The surface this nanobody covers is made mostly of loops, with some strand and helix, and mixes charged side chains with exposed hydrophobic ones. It belongs to a DUF6985 domain-containing protein from Coriobacteriia. All structures here are predicted, and every verdict on binding is computed from them rather than measured.

Target sequence: MSKVDKTIWGRKLQLKVIYDCFEDEKIAPSQEKALSSFLGDCPEVELSLASLKNYCEKHSAGKIKADDIDNVYKYVVPRSIFVMRKPKGAVALLCDFKFDIEHGIAIVFKDGRLESITTQNAVM

Starting nanobody: QVQLVESGGGLVQAGGSLRLSCAASGFTLGMLHSAWYRQAPGKEREWVAAIKGSRGDTKYADSVKGRFTISRDNAKNTVYLQMNSLKPEDTAVYYCYVLLRREYWGQGTQVTVSA

The predicted pose of the binder on its target:
């Protein structure tokens, strides 16, 4: 059972939790803390929306403009929380992405702050 | 569409070797968590080996340590399992596993080790 509820950009989602662990490794205390902090009060998730809209424009091959995105969920759908083992304090919100179905989007938060928006392969 | 296709299984005598391959399509393996699992008749699927991260860190189940080697070739987008010193108890269907935004499994390849 590795799903959690979290409201993201105005929608209540049920997200799968993926820990960066080998099959015989225990979840590290730093990973538990990082997840708990992210699930608590993490206002940077809401603040990330502007950066995410810019990312969508940049990777749309000219099909959309950031300022025209009313509903980001048309392009980006969060699916899971990747709890990184390194760096400590980091989680990535892994999302499906309309303009890159293969690589998706990874929105990385470290110590409660937005660190990067990139592809899933770059963080896993 | 993400797909994992295993190959390289077959019948081999005890003490022999096989190399399993798992070709990934629809995504790039890169640094992703990749693993091999196996399932013998009447038993639960069990983890065998995993590789992850940019340095290619590996881990193995105790029952195969020293005999099996997991590796990956990012240029071919393929994960391998080199199986040496095979024993009859290694007989199973071997499954490739990759953790992306969700878990992905191959169809499996049969390995049979005769006495």

Numbering runs sequentially along each chain, without an antibody scheme. Every mutation is made in the binder and judged against the incumbent, the best design so far.

## Design 1: Gly30→Asn

Gly30, in CDR1, only grazes target Asn121. Should Gly30→Asn go into the affinity-maturation round?

Result: Optional; predicted binding seems unaffected. Asparagine grazes the same residue, apparently adding little, while binder Arg101 loses a hydrogen bond to target Gln120. The starting design remains the incumbent.

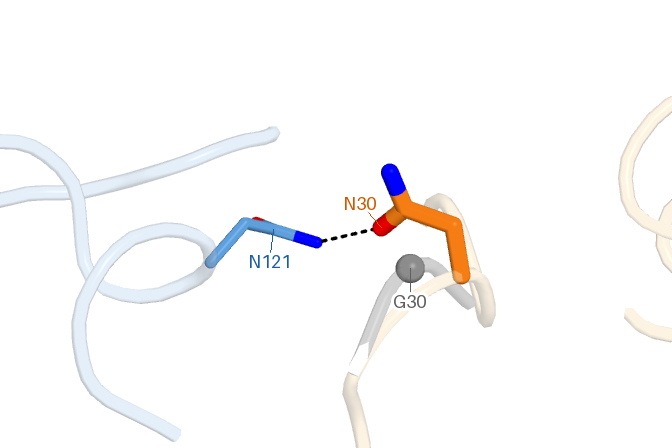
Gly30→Asn beside target Asn121, with the old side chain gray, the new one orange and target residues blue. Dashes in these pictures mark polar contacts in a single prediction; only those that persist from model to model count as bonds in the text.

## Design 2: Leu99→Tyr

Leu99, in CDR3, rests against target Ile18. What is the predicted binding outcome of Leu99→Tyr?

Result: An improvement, and a new incumbent. Tyrosine keeps Ile18, reaches target Met124 and hydrogen-bonds to target Lys16. A ring with a polar tip probably suits this hydrophobic patch with its charged edge. Binder Thr28 and His33 gain backbone hydrogen bonds to target His103 and Met124, although binder Tyr37 and Arg101 each lose a hydrogen bond.

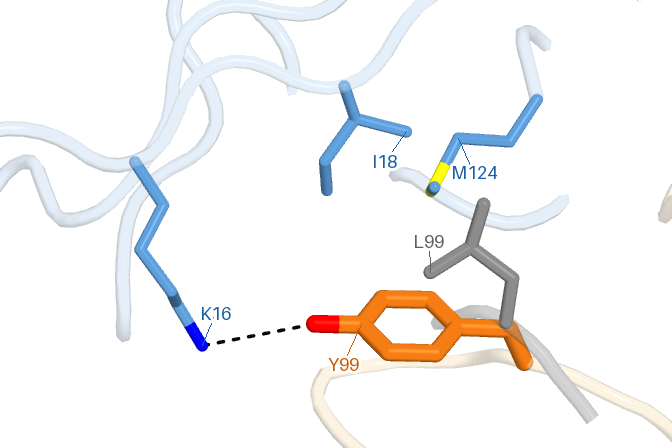
Leu99→Tyr with target Lys16, Ile18 and Met124.

## Design 3: Met31→Lys, Asp57→Trp, Arg101→Leu

Met31 contacts target Asn121 and Ala122, Asp57 in CDR2 touches target Phe22, and Arg101 in CDR3 hydrogen-bonds to the backbone of target Ile101. Can this trio be regarded as beneficial for engaging the target?

Result: No, it is predicted to be strongly detrimental. Lys31 bonds to Ala122, Trp57 reaches target Lys86, and Leu101 meets target Glu102 and Gln120. The backbone bonds to Asn121 and Ile101 disappear, as does binder His33's to target Met124. These losses may outweigh the new contacts, but no single mutation can be blamed.

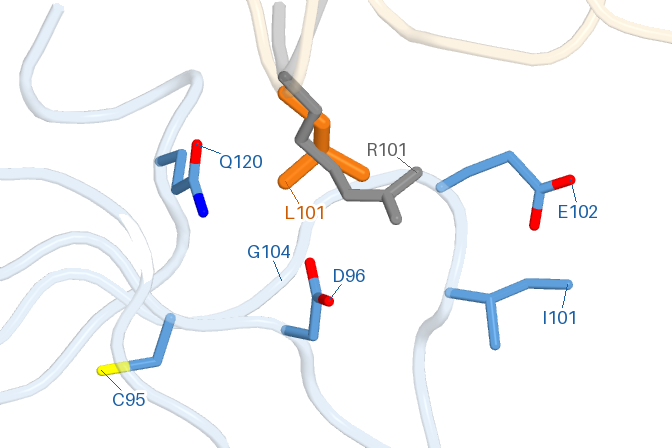
Arg101→Leu near target Asp96, Ile101, Glu102 and Gln120.

## Design 4: Lys59→Asp

Lys59, in CDR2, lies against target Phe22, Asp24 and Glu25, forming a salt bridge with Asp24. If the Lys59→Asp variant were made, would it lose grip?

Result: No, its predicted grip would tighten, and it becomes the incumbent. Aspartate keeps Phe22, and binder Tyr37 regains its hydrogen bond to target Glu23. Yet the salt bridge gives way to two neighbouring negative charges, so the contacts do not readily explain the gain.

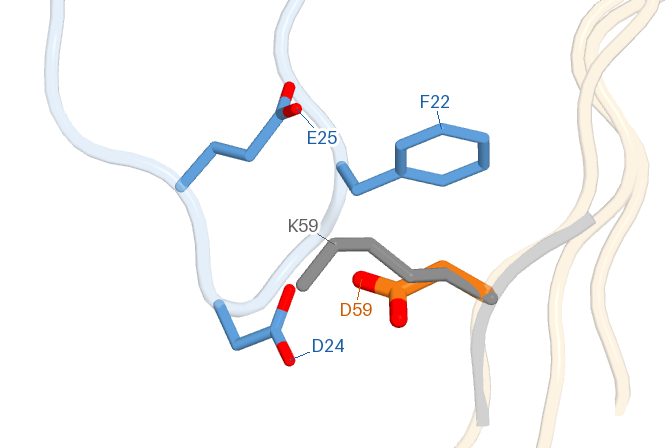
Lys59→Asp with target Phe22, Asp24 and Glu25.

## Design 5: Thr28→Asp

Thr28, in CDR1, makes backbone hydrogen bonds with target His103 and Asn121. Does Thr28→Asp belong in affinity maturation?

Result: No; it seems to undermine predicted binding severely. Aspartate hardly reaches either partner, and binder His33 and Trp47 lose their bonds to target Glu23. A negative charge near target Glu102 may unsettle the loop.

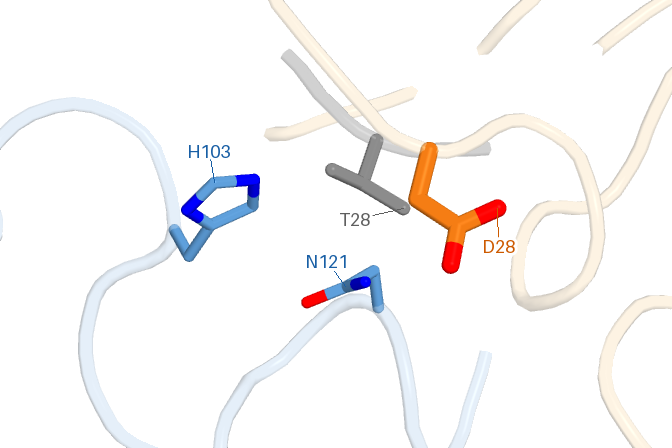
Thr28→Asp with target His103 and Asn121.

## Design 6: Gly30→Asn

Gly30 still just brushes target Asn121, but the binder now carries Tyr99 and Asp59. What binding outcome is expected from Gly30→Asn here?

Result: A large predicted reduction. Asn30 finds no lasting partner, binder Phe27 leaves target His103, and binder Thr28 loses both backbone bonds. The same mutation was neutral earlier, so its effect seems to depend on the surrounding sequence.

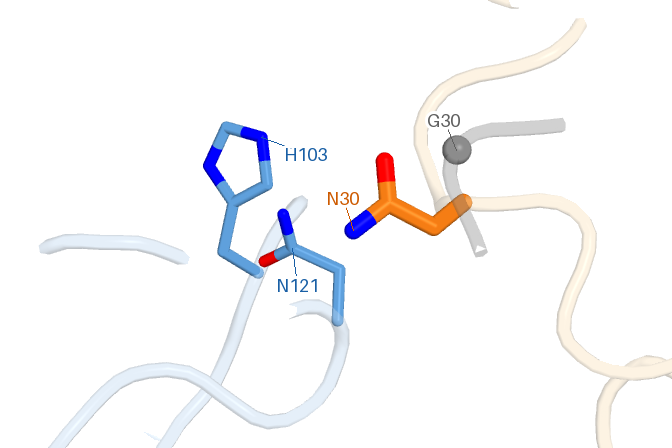
Gly30→Asn near target His103 and Asn121, with the old binder laid onto the new pose.

## Design 7: Arg55→Glu

Arg55, in CDR2, touches target Asp20, Phe22 and Arg85, pairing with target Glu25 while facing Arg85's positive charge. Is Arg55→Glu beneficial for engagement?

Result: No, it is predicted to be inconsequential, and the incumbent stays. Glu55 forms a salt bridge with target Lys86, and binder Asp57 pairs with both Arg85 and Lys86. These gains plausibly just offset arginine's lost contacts and binder Tyr37's lost bond to target Glu23.

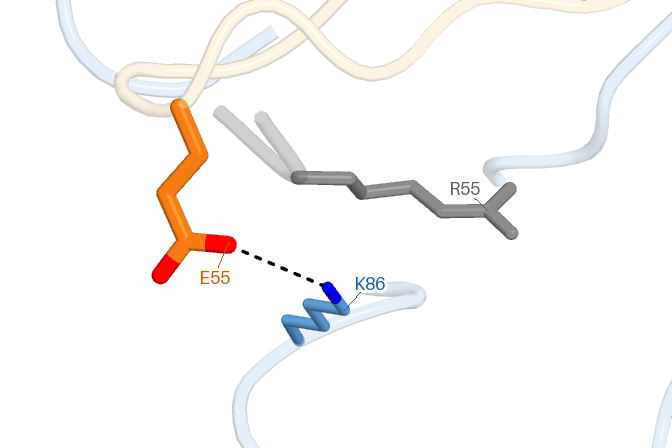
Arg55→Glu with target Lys86, the old binder laid onto the new pose.

## Design 8: Arg101→Lys

Binder Arg101 hydrogen-bonds to the backbones of target Ile101 and Glu102 and forms a salt bridge with Glu102. Would an Arg101→Lys variant lose grip?

Result: Yes, its predicted grip would loosen. Lysine keeps the Ile101 bond and pairs with target Asp96, but gives up Glu102. Charge alone seems insufficient: arginine's broad guanidinium group can serve more acceptors at once.

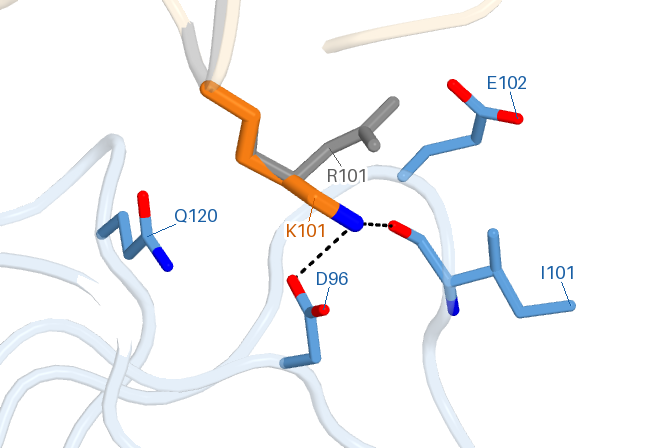
Arg101→Lys with target Asp96, Ile101, Glu102 and Gln120.

## Design 9: Arg101→Ser

The incumbent's Arg101 holds target Ile101 and Glu102. Should Arg101→Ser be taken into maturation?

Result: No; predicted binding suffers badly. Serine makes only a backbone hydrogen bond with target Lys16, and binder Phe27 and His33 lose contacts with target His103 and Met124. It probably lacks both the reach and the charge this site favors.

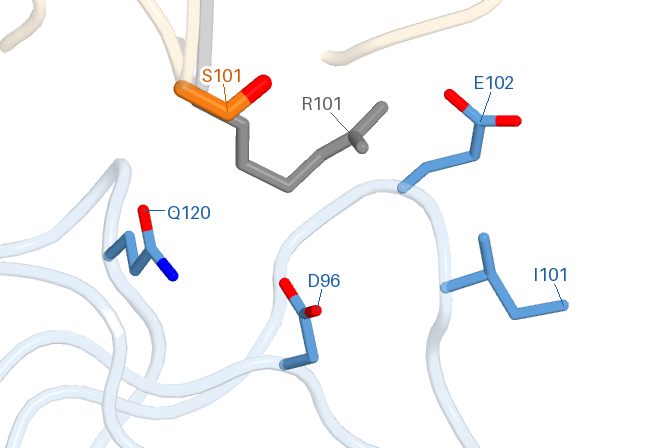
Arg101→Ser near target Asp96, Ile101, Glu102 and Gln120.

## Design 10: Asp57→Phe, Thr58→Tyr, Tyr99→Leu

Asp57 rests on target Phe22, Thr58 skims it, and Tyr99 covers target Ile18 and Met124. What is the computed binding outcome of changing all three?

Result: A large predicted reduction. No reliable pose emerges, so new contacts cannot be read. Restoring Leu99 undoes an earlier gain, but the two added rings may also contribute.

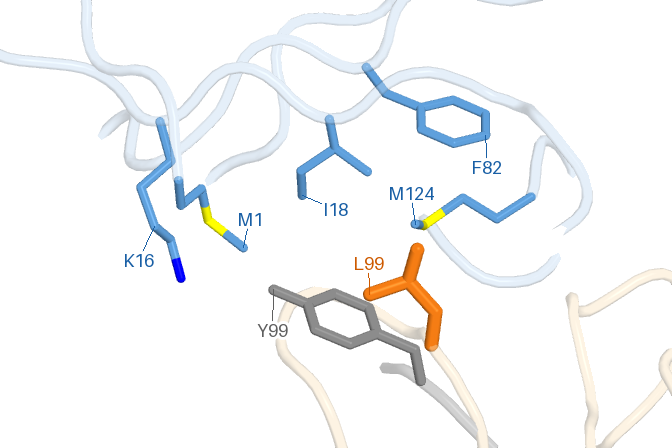
Tyr99→Leu near target Lys16, Ile18 and Met124.

## Design 11: Leu100→Gln

Leu100, in CDR3, sits against target His103 and Gln120. Can Leu100→Gln be considered beneficial?

Result: No, it is predicted to be highly detrimental. The binder cannot be placed with confidence. Glutamine's polar amide may be a poor substitute for leucine's nonpolar, branched tip.

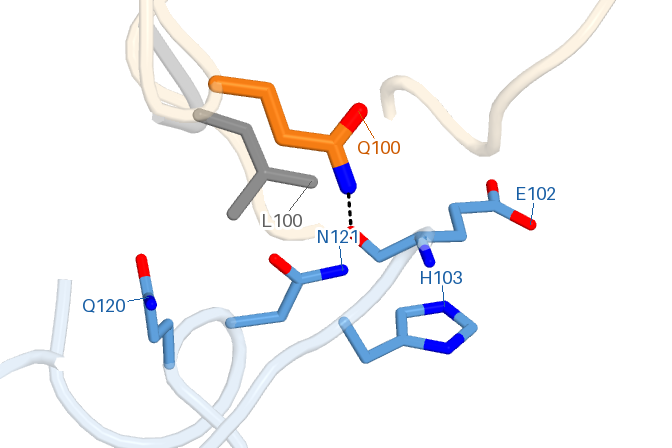
Leu100→Gln near target Glu102, His103, Gln120 and Asn121.

## Design 12: Ala50→His, Tyr99→Val, Arg101→Lys

Ala50, in CDR2, touches target Phe22; Tyr99 covers target Ile18 and Met124; Arg101 holds target Ile101 and Glu102. Would this triple variant lose grip?

Result: Yes, its predicted grip would loosen greatly. The pose is uncertain. Lys101 is already unfavorable alone; valine may leave a gap and histidine may crowd Phe22, but neither is isolated.

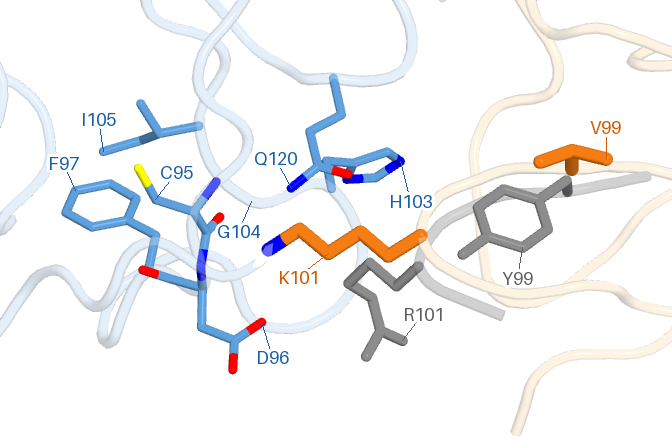
Arg101→Lys and Tyr99→Val near target Asp96, His103 and Gln120, with the variant laid onto the earlier pose.

## Design 13: Lys52→Phe, Arg55→Glu, Arg101→Asn

Lys52, in CDR2, pairs with target Asp20, bonds to the backbone of target Cys21 and lies on target Phe22. Arg55 pairs with target Glu25, and Arg101 with target Glu102. Should these mutations enter maturation together?

Result: No; they seem to undermine predicted binding severely. No dependable pose is found. Since Glu55 alone is neutral, suspicion falls on the other two, or on removing three positive charges together against a largely acidic surface.

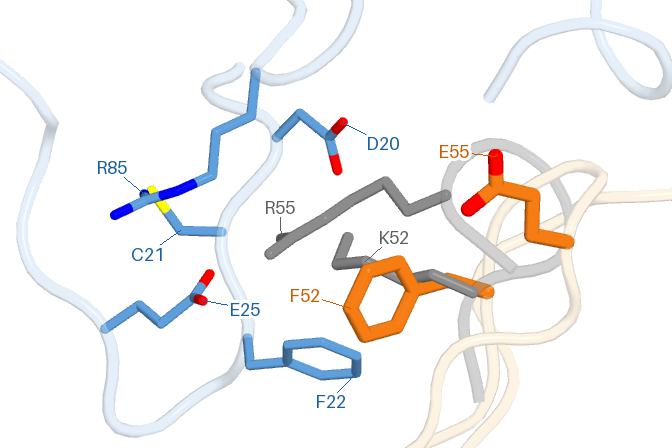
Lys52→Phe and Arg55→Glu near target Asp20, Phe22, Glu25 and Arg85, with the variant laid onto the earlier pose.

## Design 14: Phe27→Ser

Phe27, in CDR1, leans on target His103. What does Phe27→Ser do to predicted binding?

Result: It brings a large reduction. Serine hydrogen-bonds to target Glu102, but the binder shifts. Despite new contacts elsewhere, binder Thr28 and Met31 lose their backbone bonds to target Asn121, and Thr28 its bond to His103. The ring probably holds CDR1 in position.

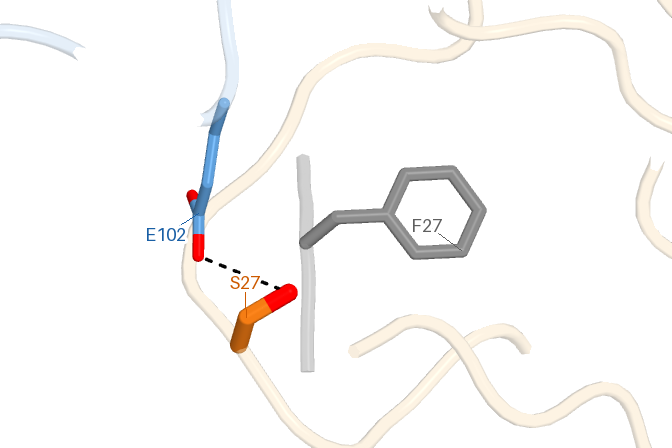
Phe27→Ser with target Glu102, the old binder laid onto the new pose.

## Design 15: Lys52→Arg

Lys52 engages target Asp20, Cys21 and Phe22. Is Lys52→Arg beneficial for engaging the target?

Result: No, it is predicted to be very detrimental. Arginine keeps Asp20 and adds a salt bridge to target Glu25, but loses Cys21 and approaches positively charged target Arg85. Binder His33 and Trp47 lose their bonds to target Glu23. The bulkier group seems a poor fit despite its extra salt bridge.

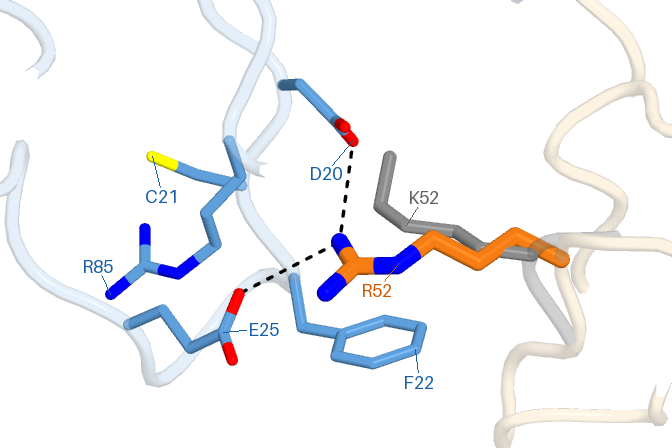
Lys52→Arg with target Asp20, Cys21, Phe22, Glu25 and Arg85.

## Design 16: Leu100→Val

Leu100 contacts target His103 and Gln120. With Leu100→Val, would the binder lose grip?

Result: Yes, its predicted grip would loosen sharply. The model gives no trustworthy pose. Valine is nonpolar but shorter, so, taken with glutamine, it suggests that leucine's shape matters as well as its hydrophobicity.

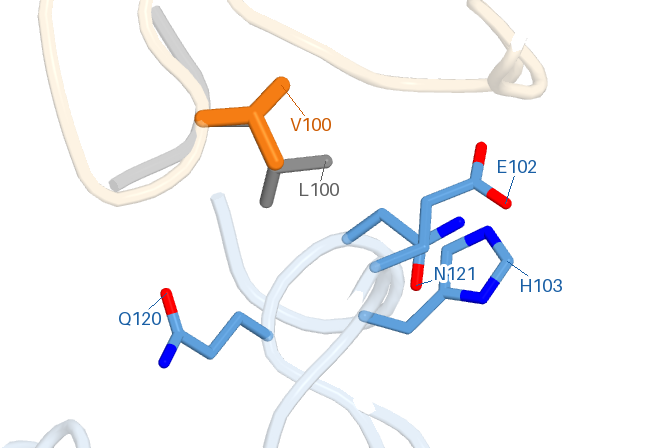
Leu100→Val near target Glu102, His103, Gln120 and Asn121.

## Design 17: Arg101→Pro

Binder Arg101 reaches across to target Ile101 and Glu102. Does Arg101→Pro merit a place in maturation?

Result: No; predicted binding falls steeply. Proline makes only a backbone bond with target Lys16. Binder Thr28 gains a bond to Glu102 but loses both backbone bonds, and binder Phe27 leaves target His103. As with serine, losing the long cationic side chain seems to disturb CDR1 too.

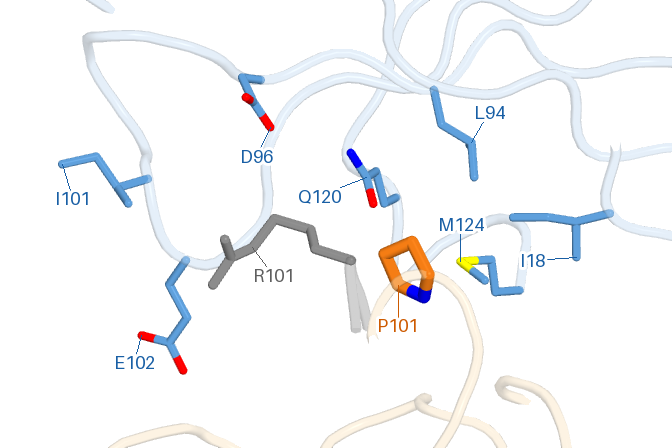
Arg101→Pro near target Asp96, Ile101, Glu102 and Gln120.

## Design 18: Gly30→Asn, Met31→Ser, Arg55→Glu

Gly30 grazes target Asn121, Met31 bonds to its backbone and touches target Ala122, and Arg55 sits between target Glu25 and Arg85. What is the predicted binding outcome of this combination?

Result: An improvement, and a new incumbent. Asn30 now nestles against Asn121 and Ala122, Ser31 preserves methionine's contacts, and binder Leu32 adds a backbone bond to Asn121. Glu55 pairs with target Lys86, and binder Asp57 with Arg85 and Lys86, though binder Tyr37 loses target Glu23. The smaller serine may let Asn30 settle, but it is never tested alone, so the credit belongs to the combination.

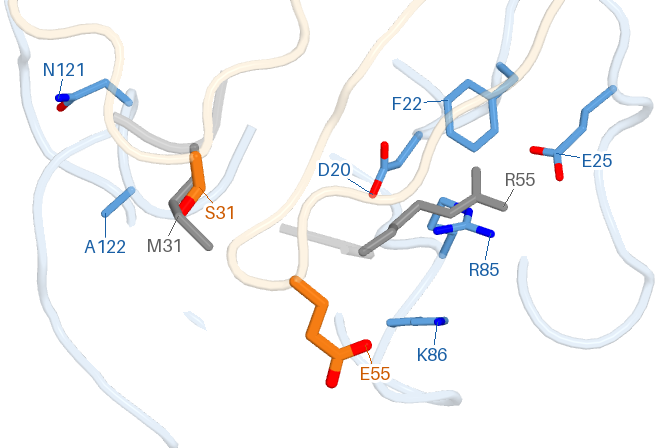
Met31→Ser and Arg55→Glu with target Glu25, Arg85, Lys86, Asn121 and Ala122.

## What does this target want?

Design 18 is the overall best, carrying Gly30→Asn, Met31→Ser, Arg55→Glu, Lys59→Asp and Leu99→Tyr. Its interface is modelled with confidence, and its predicted binding is far better than the starting nanobody's.

Final sequence: QVQLVESGGGLVQAGGSLRLSCAASGFTLNSLHSAWYRQAPGKEREWVAAIKGSEGDTDYADSVKGRFTISRDNAKNTVYLQMNSLKPEDTAVYYCYVYLRREYWGQGTQVTVSA

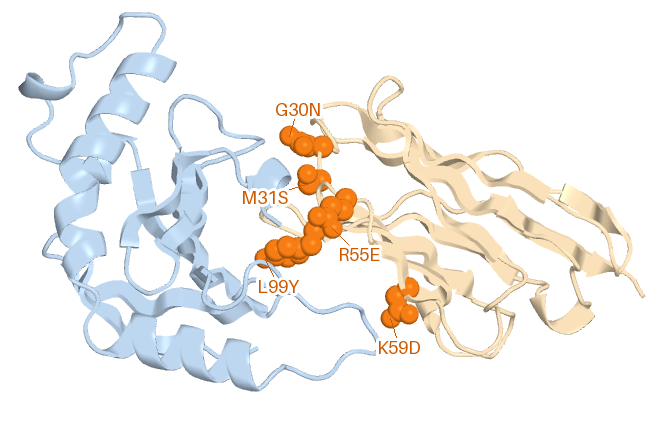
The final complex, with the target pale blue, the binder pale orange and side chains that differ from the start as orange spheres.

In CDR1, the predictions favor Phe27's ring against target His103, Thr28 preserved, and backbone hydrogen bonds along target Asn121 and Met124. In CDR3, they favor tyrosine at 99 over target Ile18 and Met124, leucine at 100 beside target Gln120, and arginine at 101 for target Ile101 and Glu102.

CDR2 surrounds target Phe22, while binder His33 and Trp47 hold target Glu23. Here the predictions favor lysine at 52 for target Asp20 and Cys21 and, less explicably, aspartate at 59. Acidic side chains at 55 and 57 complement target Arg85 and Lys86, although Glu55 helps, if at all, only in combination.

They disfavor Asp28, Ser27, Asn30 without its accompanying mutations, and even conservative swaps at 52, 100 and 101. On this surface, side-chain shape and backbone hydrogen bonding appear to be better guides than extra salt bridges.